User: A lysine on a strand of the lipocalin-like domain-containing protein from Myroides odoratus meets both chains of my antibody Fv. What surrounds it?

Target: MKNFSLLFLLLIGGAVYAQGIEGIWRTGELLTYRVKEQYVMTFVNRNDETVEVALYGNFIVFKDDGTFTSNYAAPCGNDCFTSSEGVFTYKGQDQVVLTLHQVEQSGTCSSSRVETVELGVYDIQREKDRLLLSKHKK

Starting Fv: VH: EVQLVQSGAEVKKPGESLKISCKGSGYTFTSYKMGWVRQMPGKGLEWMGIIYPYRDKTRYSPSFQGQVTISADKSISTAYLQWSSLKASDTAMYYCARDRFSFDEMDFWGQGTLVTVSS VL: DIQMTQSPSSLSASVGDRVTITCRASQSVFMFLNWYQQKPGKAPKLLIYAAFNLQSGVPSRFSGSGSGTDFTLTISSLQPEDFATYYCQQSLSSPYTFGQGTKVEVK

Folding the sequences together gives this model.
């Protein structure tokens, strides 16, 4: 029934809620007030022993406390850096609600927008090495 | 100006309860997390847990899960750390610190609350 | 849990010295590494966040480098006010563990 699913999460794995969206993801688009219909993300495996030890470019972190950040980072400090932050909440087993709280820019630019905006409900789709968040259509 | 002001030092006996406080001012309380850090006499820093007051969401270090309660009252911009039954081993300095979402850096700290638990 | 190991546990230095403190994570934390300074009887103070970003108001003689598992805090020319204990902290995954600390003492 509903509660015994938690026990199976520990033993079986591979179900969508066992894999959640928590983690570090490379992305083509940051989570900002320019809302996109789809976000395509590639998992960053921290157990990978490759020499790529820095998260340059665009990345998103979904934390296990229900908060997220998205950031642009570069190896040189002479750039316009964008960061965003907000919260996410699962809706059922295959959807997530994203709510943005703040976007800041720094470096060669300067801006700050503090405004709570629900970006929308997104359907969670998993591919072999990607995660797709697609805005749910009514 | 960002300030975190903690409640005063406490001298307690084993088995007593205690709730210490951390009041934030000079910023929007619900736009940040609040962390708690223990420092035992002569020892290093230990991360105890964190609360996000806007969603009333907590996360505890496994070492402190079930040993303390972290809470907040956002109407008065105050976070709390609470024991139901103190032990002598709880004797320590306790800090609150504001935690930013970006990298969970603790950018402003309270002055600390010294808790002494002895028979 | 990710364990953070600092090296050395203590060091003696003179004003003007270049001081280097290292921090090793038991698994990759990418750039999710923060550095703090603590003087006796005082609360810790954030120095560096995300491995290399200097917190506002921190002197430029402090710098951070590294990513993944190996990180370094450098003080380019030690000042009298820099004698303190320094802590690294990973902030990638809960619990956000601290290193054991490095005490920088007067030689």
């Amino acid at each position: 029934m509903k509660n015994f699913s938690l026990l199976f999460l520990l033993l079986i794995g591979g179900a969508v809620y066992a894999q959640g969206i928590e983690g570090i993801w490379r992305t083509g688009e940051l989570l900002t007030y320019r809302v996109k219909e789809q976000y395509v993300m590639t998992f960053v495996n921290r157990n990978d022993e490759t020499v790529e030890v820095a998260l340059y470019g665009n990345f998103i972190v979904f934390k296990d406390d229900g908060t997220f950040t998205s950031n642009y980072a570069a190896p040189c400090g002479n750039d316009c850096f964008t960061s965003s932050e907000g919260v996410f909440t699962y809706k059922g087993q295959d959807q997530v609600v994203l709510t943005l709280h703040q976007v800041e820019q720094s470096g060669t630019c300067s801006s700050s927008r503090v405004e709570t905006v629900e970006l929308g409900v997104y359907d969670i789709q998993r591919e072999k090495d990607r995660l797709l968040l697609s805005k749910h259509k009514k | 100006e960002v300030q975190l002001v903690q409640s005063g030092a406490e001298v307690k006996k084993p088995g007593e309860s205690l709730k210490i406080s951390c009041k934030g001012s000079g910023y929007t309380f619900t736009s940040y997390k609040m962390g708690w850090v223990r420092q035992m006499p002569g020892k290093g820093l230990e991360w105890m847990g964190i609360i996000y007051p806007y969603r009333d969401k907590t996360r505890y270090s496994p070492s402190f899960q079930g040993q303390v309660t972290i809470s907040a009252d956002k109407s008065i911009s105050t976070a709390y750390l609470q024991w139901s039954s103190l032990k002598a081993s709880d004797t320590a300095m306790y800090y609150c610190a504001r935690d930013r979402f970006s990298f969970d850096e603790m950018d402003f700290w309270g002055q600390g609350t010294l808790v002494t638990v002895s028979s | 849990d990710i364990q953070m190991t600092q090296s050395p546990s203590s060091l003696s230095a003179s004003v003007g010295d270049r001081v280097t403190i290292t921090c090793r994570a038991s698994q990759s934390v990418f750039m999710f590494l923060n550095w703090y300074q603590q003087k006796p009887g005082k609360a810790p103070k954030l120095l560096i966040y995300a491995a290399f970003n200097l917190q506002s108001g921190v002197p430029s003689r402090f710098s951070g480098s590294g990513s993944g598992t190996d990180f370094t805090l450098t003080i380019s020319s030690l000042q009298p006010e820099d004698f303190a204990t320094y802590y690294c902290q990973q902030s990638l995954s809960s619990p956000y563990t601290f290193g054991q600390g490095t005490k920088v003492e007067v030689k």

Reply: That is K63. Target residues go unprefixed, H: and L: mark the heavy and light chains, and numbering is sequential along each. Every structure and binding effect here is inferred by computation, not observed.

K63 forms a salt bridge with H:D104 and hydrogen bonds with L:Y96 and the L:S91 backbone. Its acidic neighbours, D64 and D65, pair with H:R59 and H:K33. Heavy-chain aromatics cover T67, V87 and H101, while L:F30 lies against I24, V44, R46 and L55.

User: Should H:Y52M, H:R59Y, L:S91K and L:Y96F bind worse than this starting baseline?

Reply: Yes, far worse by prediction. The mutations remove the ring over T67 and V87, the charge facing D64 and the hydroxyl reaching K63, and put a lysine near K63. No reliable pose emerges, so any of these could be responsible.

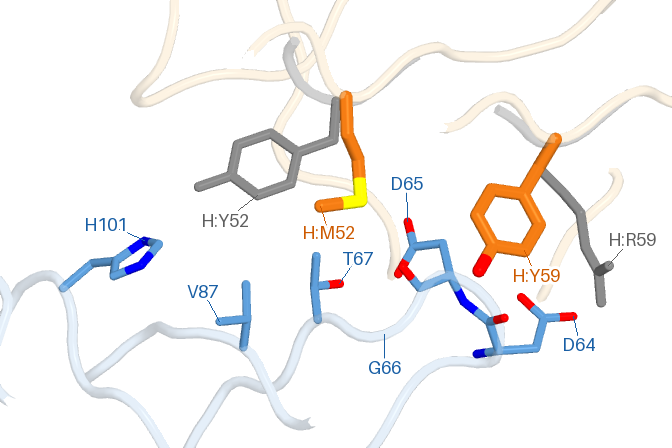
H:Y52M and H:R59Y overlaid on the earlier pose, old side chains gray and new orange, with target D64, T67, V87 and H101 blue. Dashes in these pictures mark polar contacts in a single prediction; the text goes by what most predictions agree on, which may be fewer bonds.

User: How does binding shift, if at all, with H:K57V, H:F101Y, H:S102N and L:S93E?

Reply: It is predicted to shift upward, and this variant becomes the baseline. H:V57 rests against D65, which the lysine only grazed. H:Y101 keeps the ring contacts with T67 and E85 and extends to G86 and H101. Where the serines hardly reached the target, H:N102 hydrogen-bonds to N71 and S83, and L:E93 pairs with R46. Longer polar side chains plausibly close gaps, though no mutation can be credited alone.

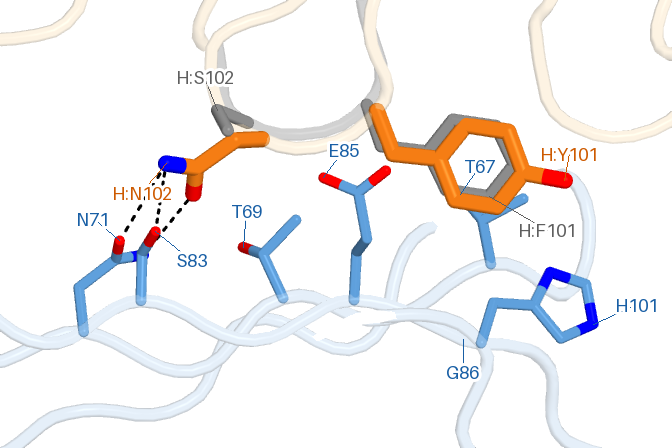
H:F101Y and H:S102N with T67, N71, S83, E85 and H101.

User: Would I regret ordering H:K33R, H:R55A, H:D104S and L:Y96E?

Reply: Probably; predicted binding gets far worse. The new contacts are uncertain, but serine cannot keep the K63 salt bridge, nor alanine the arginine's hydrogen bonds to the G66 and F88 backbone.

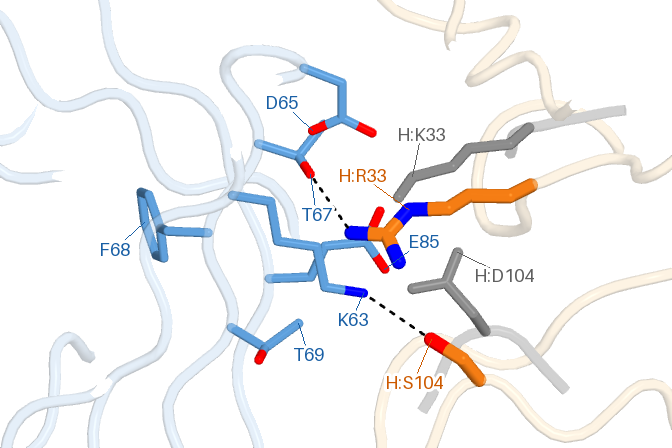
H:K33R and H:D104S near K63, D65 and T67.

User: Is it correct that H:F103S, H:D104E and L:S91I outperform the baseline?

Reply: No, the variant is expected to underperform badly, with no settled pose. Glutamate keeps the charge facing K63 but adds length, and isoleucine adds bulk where the backbone bonds to K63. Crowding is one possible reason.

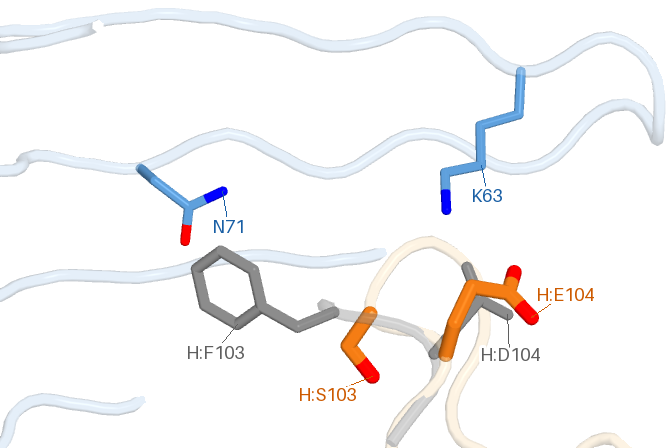
H:D104E and H:F103S on the earlier pose, near K63 and N71.

User: Do H:Y52Q, H:V57L, L:F30Q and L:E93Q make a stronger binder?

Reply: No, a much weaker one by prediction. Glutamines replace the rings against V87 and the I24/V44/L55 patch, and neutralize a partner of R46. Their placement is unclear, but amides generally cover hydrophobic surfaces poorly.

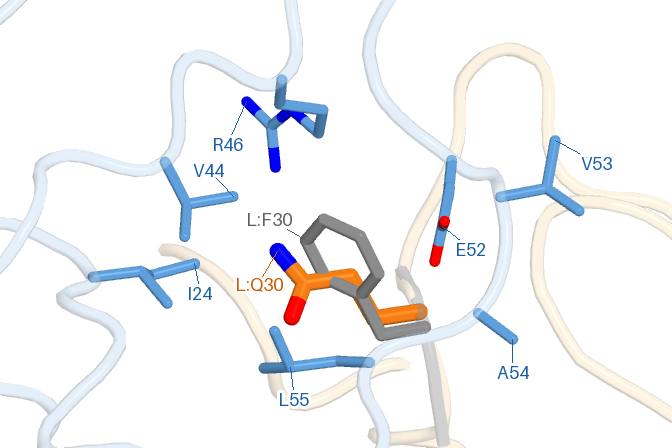
L:F30Q on the earlier pose, among I24, V44, R46 and L55.

User: How would binding shift with H:Y54D, H:R55Y and H:V57A?

Reply: It is expected to weaken sharply, leaving no dependable pose. Aspartate brings charge where a ring covered V87 and H101, alanine has less reach toward D65, and tyrosine may not reproduce the arginine's bonds to the target backbone.

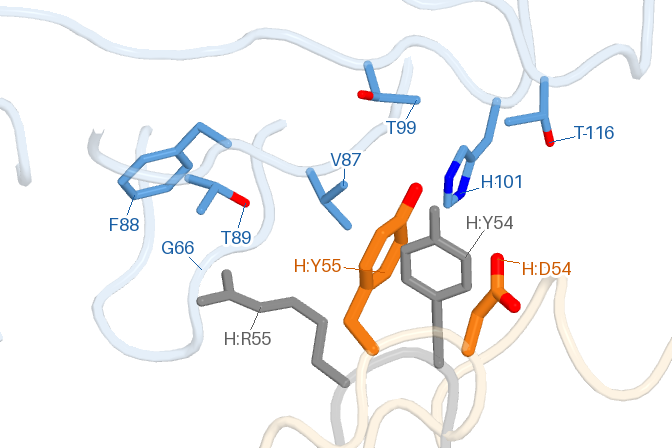
H:R55Y and H:Y54D near G66, V87, F88 and H101.

User: Should H:S31N, H:F103Q, L:S28V and L:E93D bind worse than the baseline?

Reply: Yes, far worse as modelled, with the interface unresolved. L:S28 and L:E93 both engage R46, which a branched valine or shorter acid might disturb. The heavy-chain positions make little contact, so they explain little.

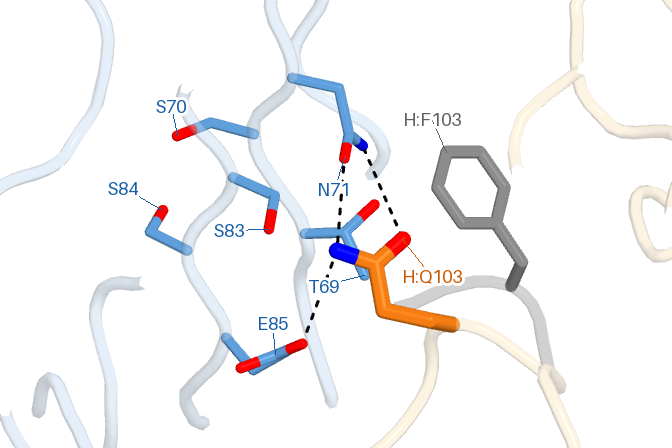
H:F103Q near T69, N71 and S83.

User: Which way does binding move with H:K33S, L:Q27W and L:L92E?

Reply: Steeply downward, by prediction. Serine gives up the D65 salt bridge, tryptophan replaces a hydrogen-bond partner of R46, and glutamate puts charge where leucine met I24. Without a trustworthy pose, these remain candidate causes.

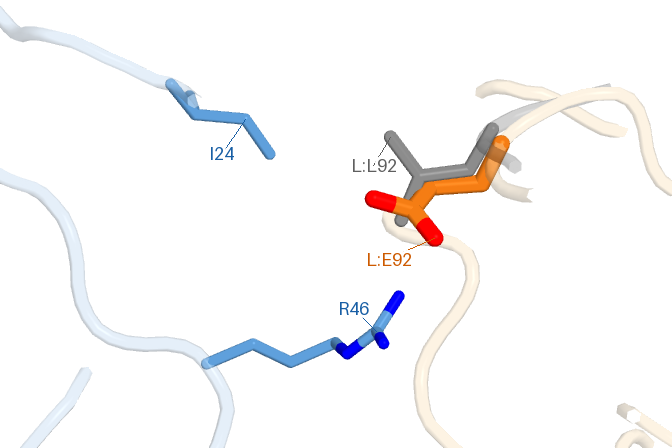
L:L92E on the earlier pose, beside I24 and R46.

User: Is H:K33I with H:R100G and H:Y101L an order I'd regret?

Reply: Probably; computed binding is much poorer and the pose uncertain. The positive charges paired with D65, E85 and E104 disappear, along with the ring spanning T67 and H101, likely leaving that acidic surface poorly matched.

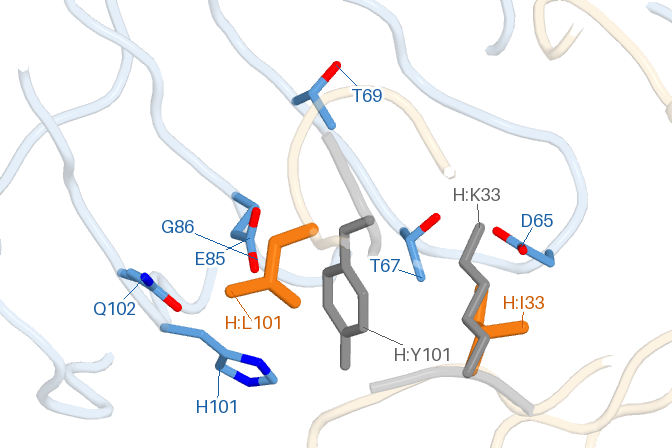
H:Y101L and H:K33I on the earlier pose, near D65, T67, E85 and H101.

User: Can I say H:Y54F, H:R100Y, L:S91G and L:L92Q outperform the baseline?

Reply: No, they are predicted to underperform. H:F54 keeps V87 and H101 and adds T99 and T116, and L:G91 retains the backbone bond to K63. But H:Y100 offers only a hydrogen bond to E104 where arginine bridged E85 and E104, and L:Q92 loosens the packing against I24 and R46. The pose also moves, detaching H:R55 from the target backbone and H:V57 from D65. These losses seem to outweigh the gains.

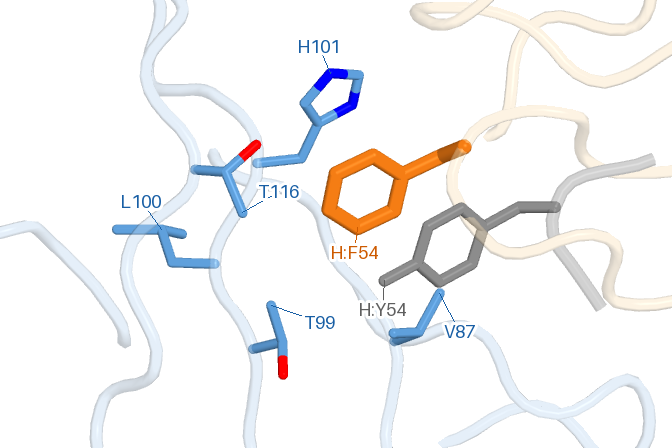
H:Y54F with V87, T99, H101 and T116.

User: Is the variant with H:Y54F, H:N102D, H:F103I and L:F52N stronger?

Reply: No, it is modelled as far weaker, without a clear pose. Asparagine bonded to N71 and S83, whereas aspartate cannot donate side-chain hydrogen bonds and may repel nearby E85. The replaced phenylalanines only skimmed the target, so their part is unclear.

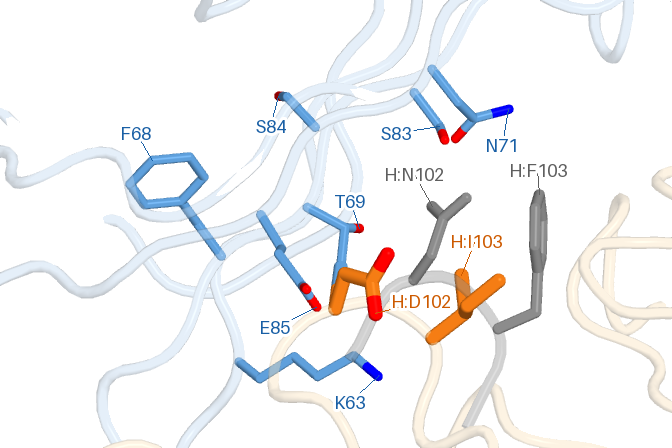
H:N102D and H:F103I near N71, S83 and E85.

User: What if the binder takes on H:K33H, H:D104P and L:F30Y?

Reply: Binding is expected to weaken greatly. No pose is convincing, but the D65 and K63 salt bridges probably go, proline may distort the loop, and a hydroxyl enters a largely hydrophobic patch.

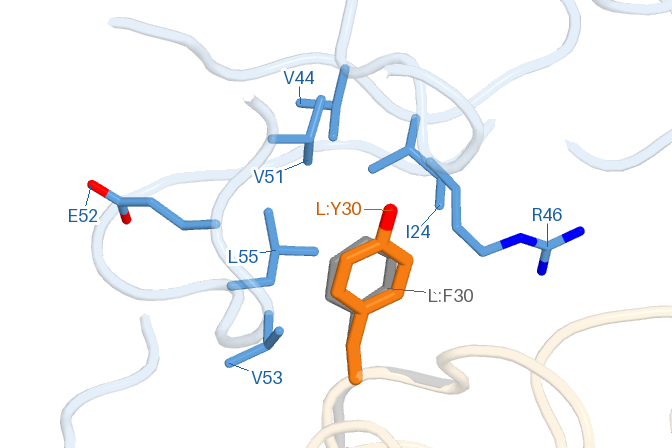
L:F30Y on the earlier pose, among I24, V44, R46 and L55.

User: In deciding what to keep, should I expect worse binding from H:V57K, L:F30G and L:S91V?

Reply: Yes, the prediction is far worse, and the geometry doubtful. Glycine leaves nothing to cover I24, V44 and L55, valine may crowd K63, and H:57 reverts to the lysine that scarcely met D65.

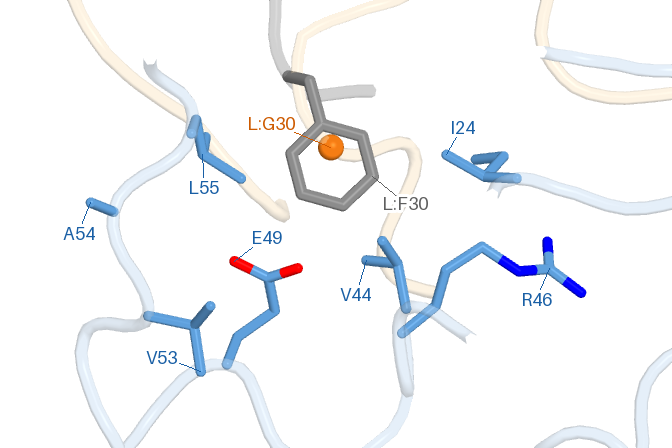
L:F30G with I24, V44, R46 and L55.

User: Can you tell me how binding shifts with H:D104W, L:S28E and L:M31Y?

Reply: Far downward, as computed. A bulky neutral ring replaces the acid paired with K63, and the residues against R46, L55 and F59 grow. Lost charge pairing and crowding are plausible, though the new contacts cannot be established.

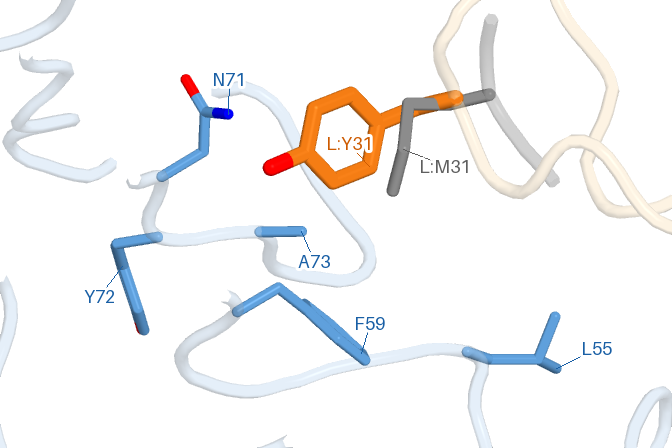
L:M31Y near L55, F59 and A73.

User: Would I regret H:Y52F, H:R55N and H:T58I, binding-wise?

Reply: No, predicted binding improves greatly, and these mutations join the baseline. H:F52 covers T67 and V87 as tyrosine did. H:N55 bonds to the D65 backbone, replacing the arginine's contacts with G66, V87 and F88, and H:58 stays off the target. Elsewhere, H:N102 trades N71 for T69 and E85, L:F30 reaches F59, L:M31 leaves L55, and H:K33 no longer sits near the like charge of K63. Better overall seating may be the reason, but the contacts do not fully explain so large a gain.

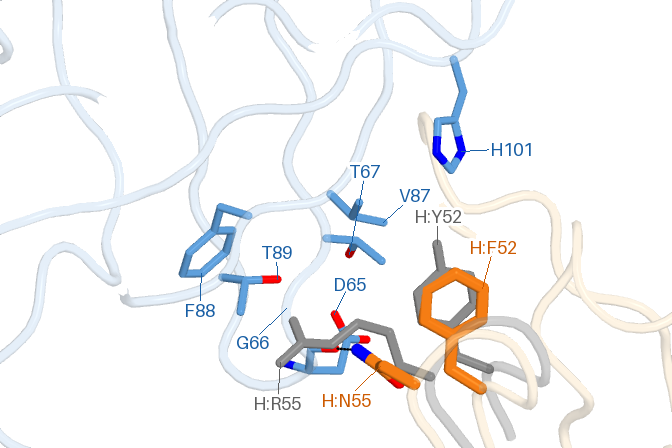
H:Y52F and H:R55N with D65, G66, T67 and V87.

User: Is it correct that H:S31F, H:M34I and L:Y96F outperform that baseline?

Reply: No, they underperform in the prediction. H:F31 gains contact with H101 and H:34 remains off the target, but L:F96 loses the hydrogen bond to K63. Contacts from H:N102 and L:F32 to T69, and from L:F30 to F59, also drop away. The missing hydroxyl is a reasonable suspect, though it is not isolated.

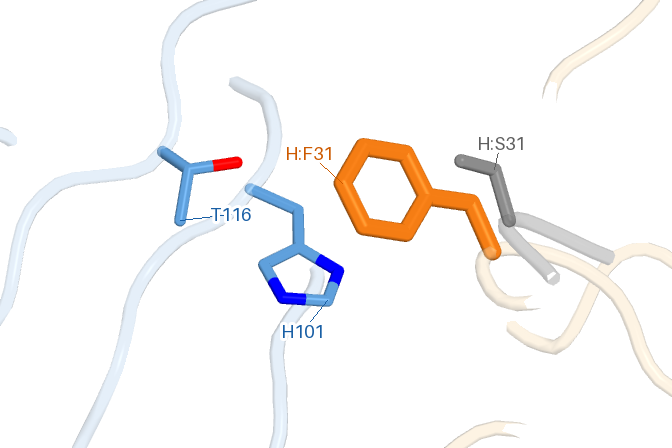
H:S31F beside H101 and T116.

User: Do H:K33Y, H:Y54Q, H:R100K and L:Y96H bind more strongly?

Reply: No, predicted binding is much weaker, with no firm pose. D65 loses its charged partner and V87 a covering ring. Lysine and histidine may also fall short of the originals' reach toward E85, E104 and K63.

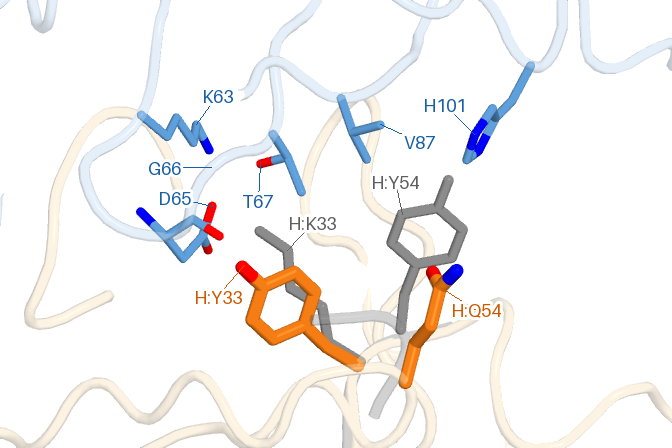
H:K33Y and H:Y54Q on the earlier pose, near D65, T67, V87 and H101.

User: Which design comes out best, and what does this target want?

Reply: The best carries H:Y52F, H:R55N, H:K57V, H:T58I, H:F101Y, H:S102N and L:S93E. It is predicted to bind far better than the start, with a confidently modelled interface.

Its sequence: VH: EVQLVQSGAEVKKPGESLKISCKGSGYTFTSYKMGWVRQMPGKGLEWMGIIFPYNDVIRYSPSFQGQVTISADKSISTAYLQWSSLKASDTAMYYCARDRYNFDEMDFWGQGTLVTVSS VL: DIQMTQSPSSLSASVGDRVTITCRASQSVFMFLNWYQQKPGKAPKLLIYAAFNLQSGVPSRFSGSGSGTDFTLTISSLQPEDFATYYCQQSLESPYTFGQGTKVEVK

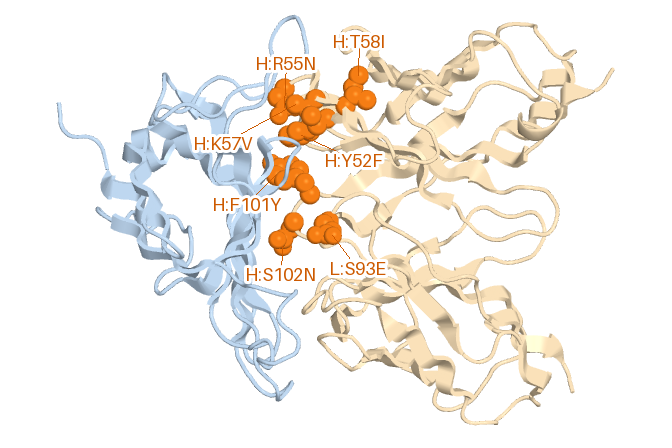
The final complex, target pale blue and binder pale orange, with side chains that differ from the start as orange spheres.

The predictions favor matched charges: H:D104 at K63, H:R59 at D64, H:K33 at D65, H:R100 at E85 and E104, and L:E93 at R46. Around K63, they also favor the hydroxyl of L:Y96 and a small residue at L:91.

For packing, they favor aromatics at H:52, H:54 and H:101 over T67, V87 and H101, phenylalanine at L:30 against I24, V44 and L55, and leucine at L:92. Neutral amides at H:55 and H:102 supply hydrogen bonds to the D65 backbone and to T69 and S83.

They disfavor variants that strip those charge pairs, crowd K63, or replace the packing rings with polar or tiny side chains. Because the mutations always come in groups, each preference for a single position remains an inference.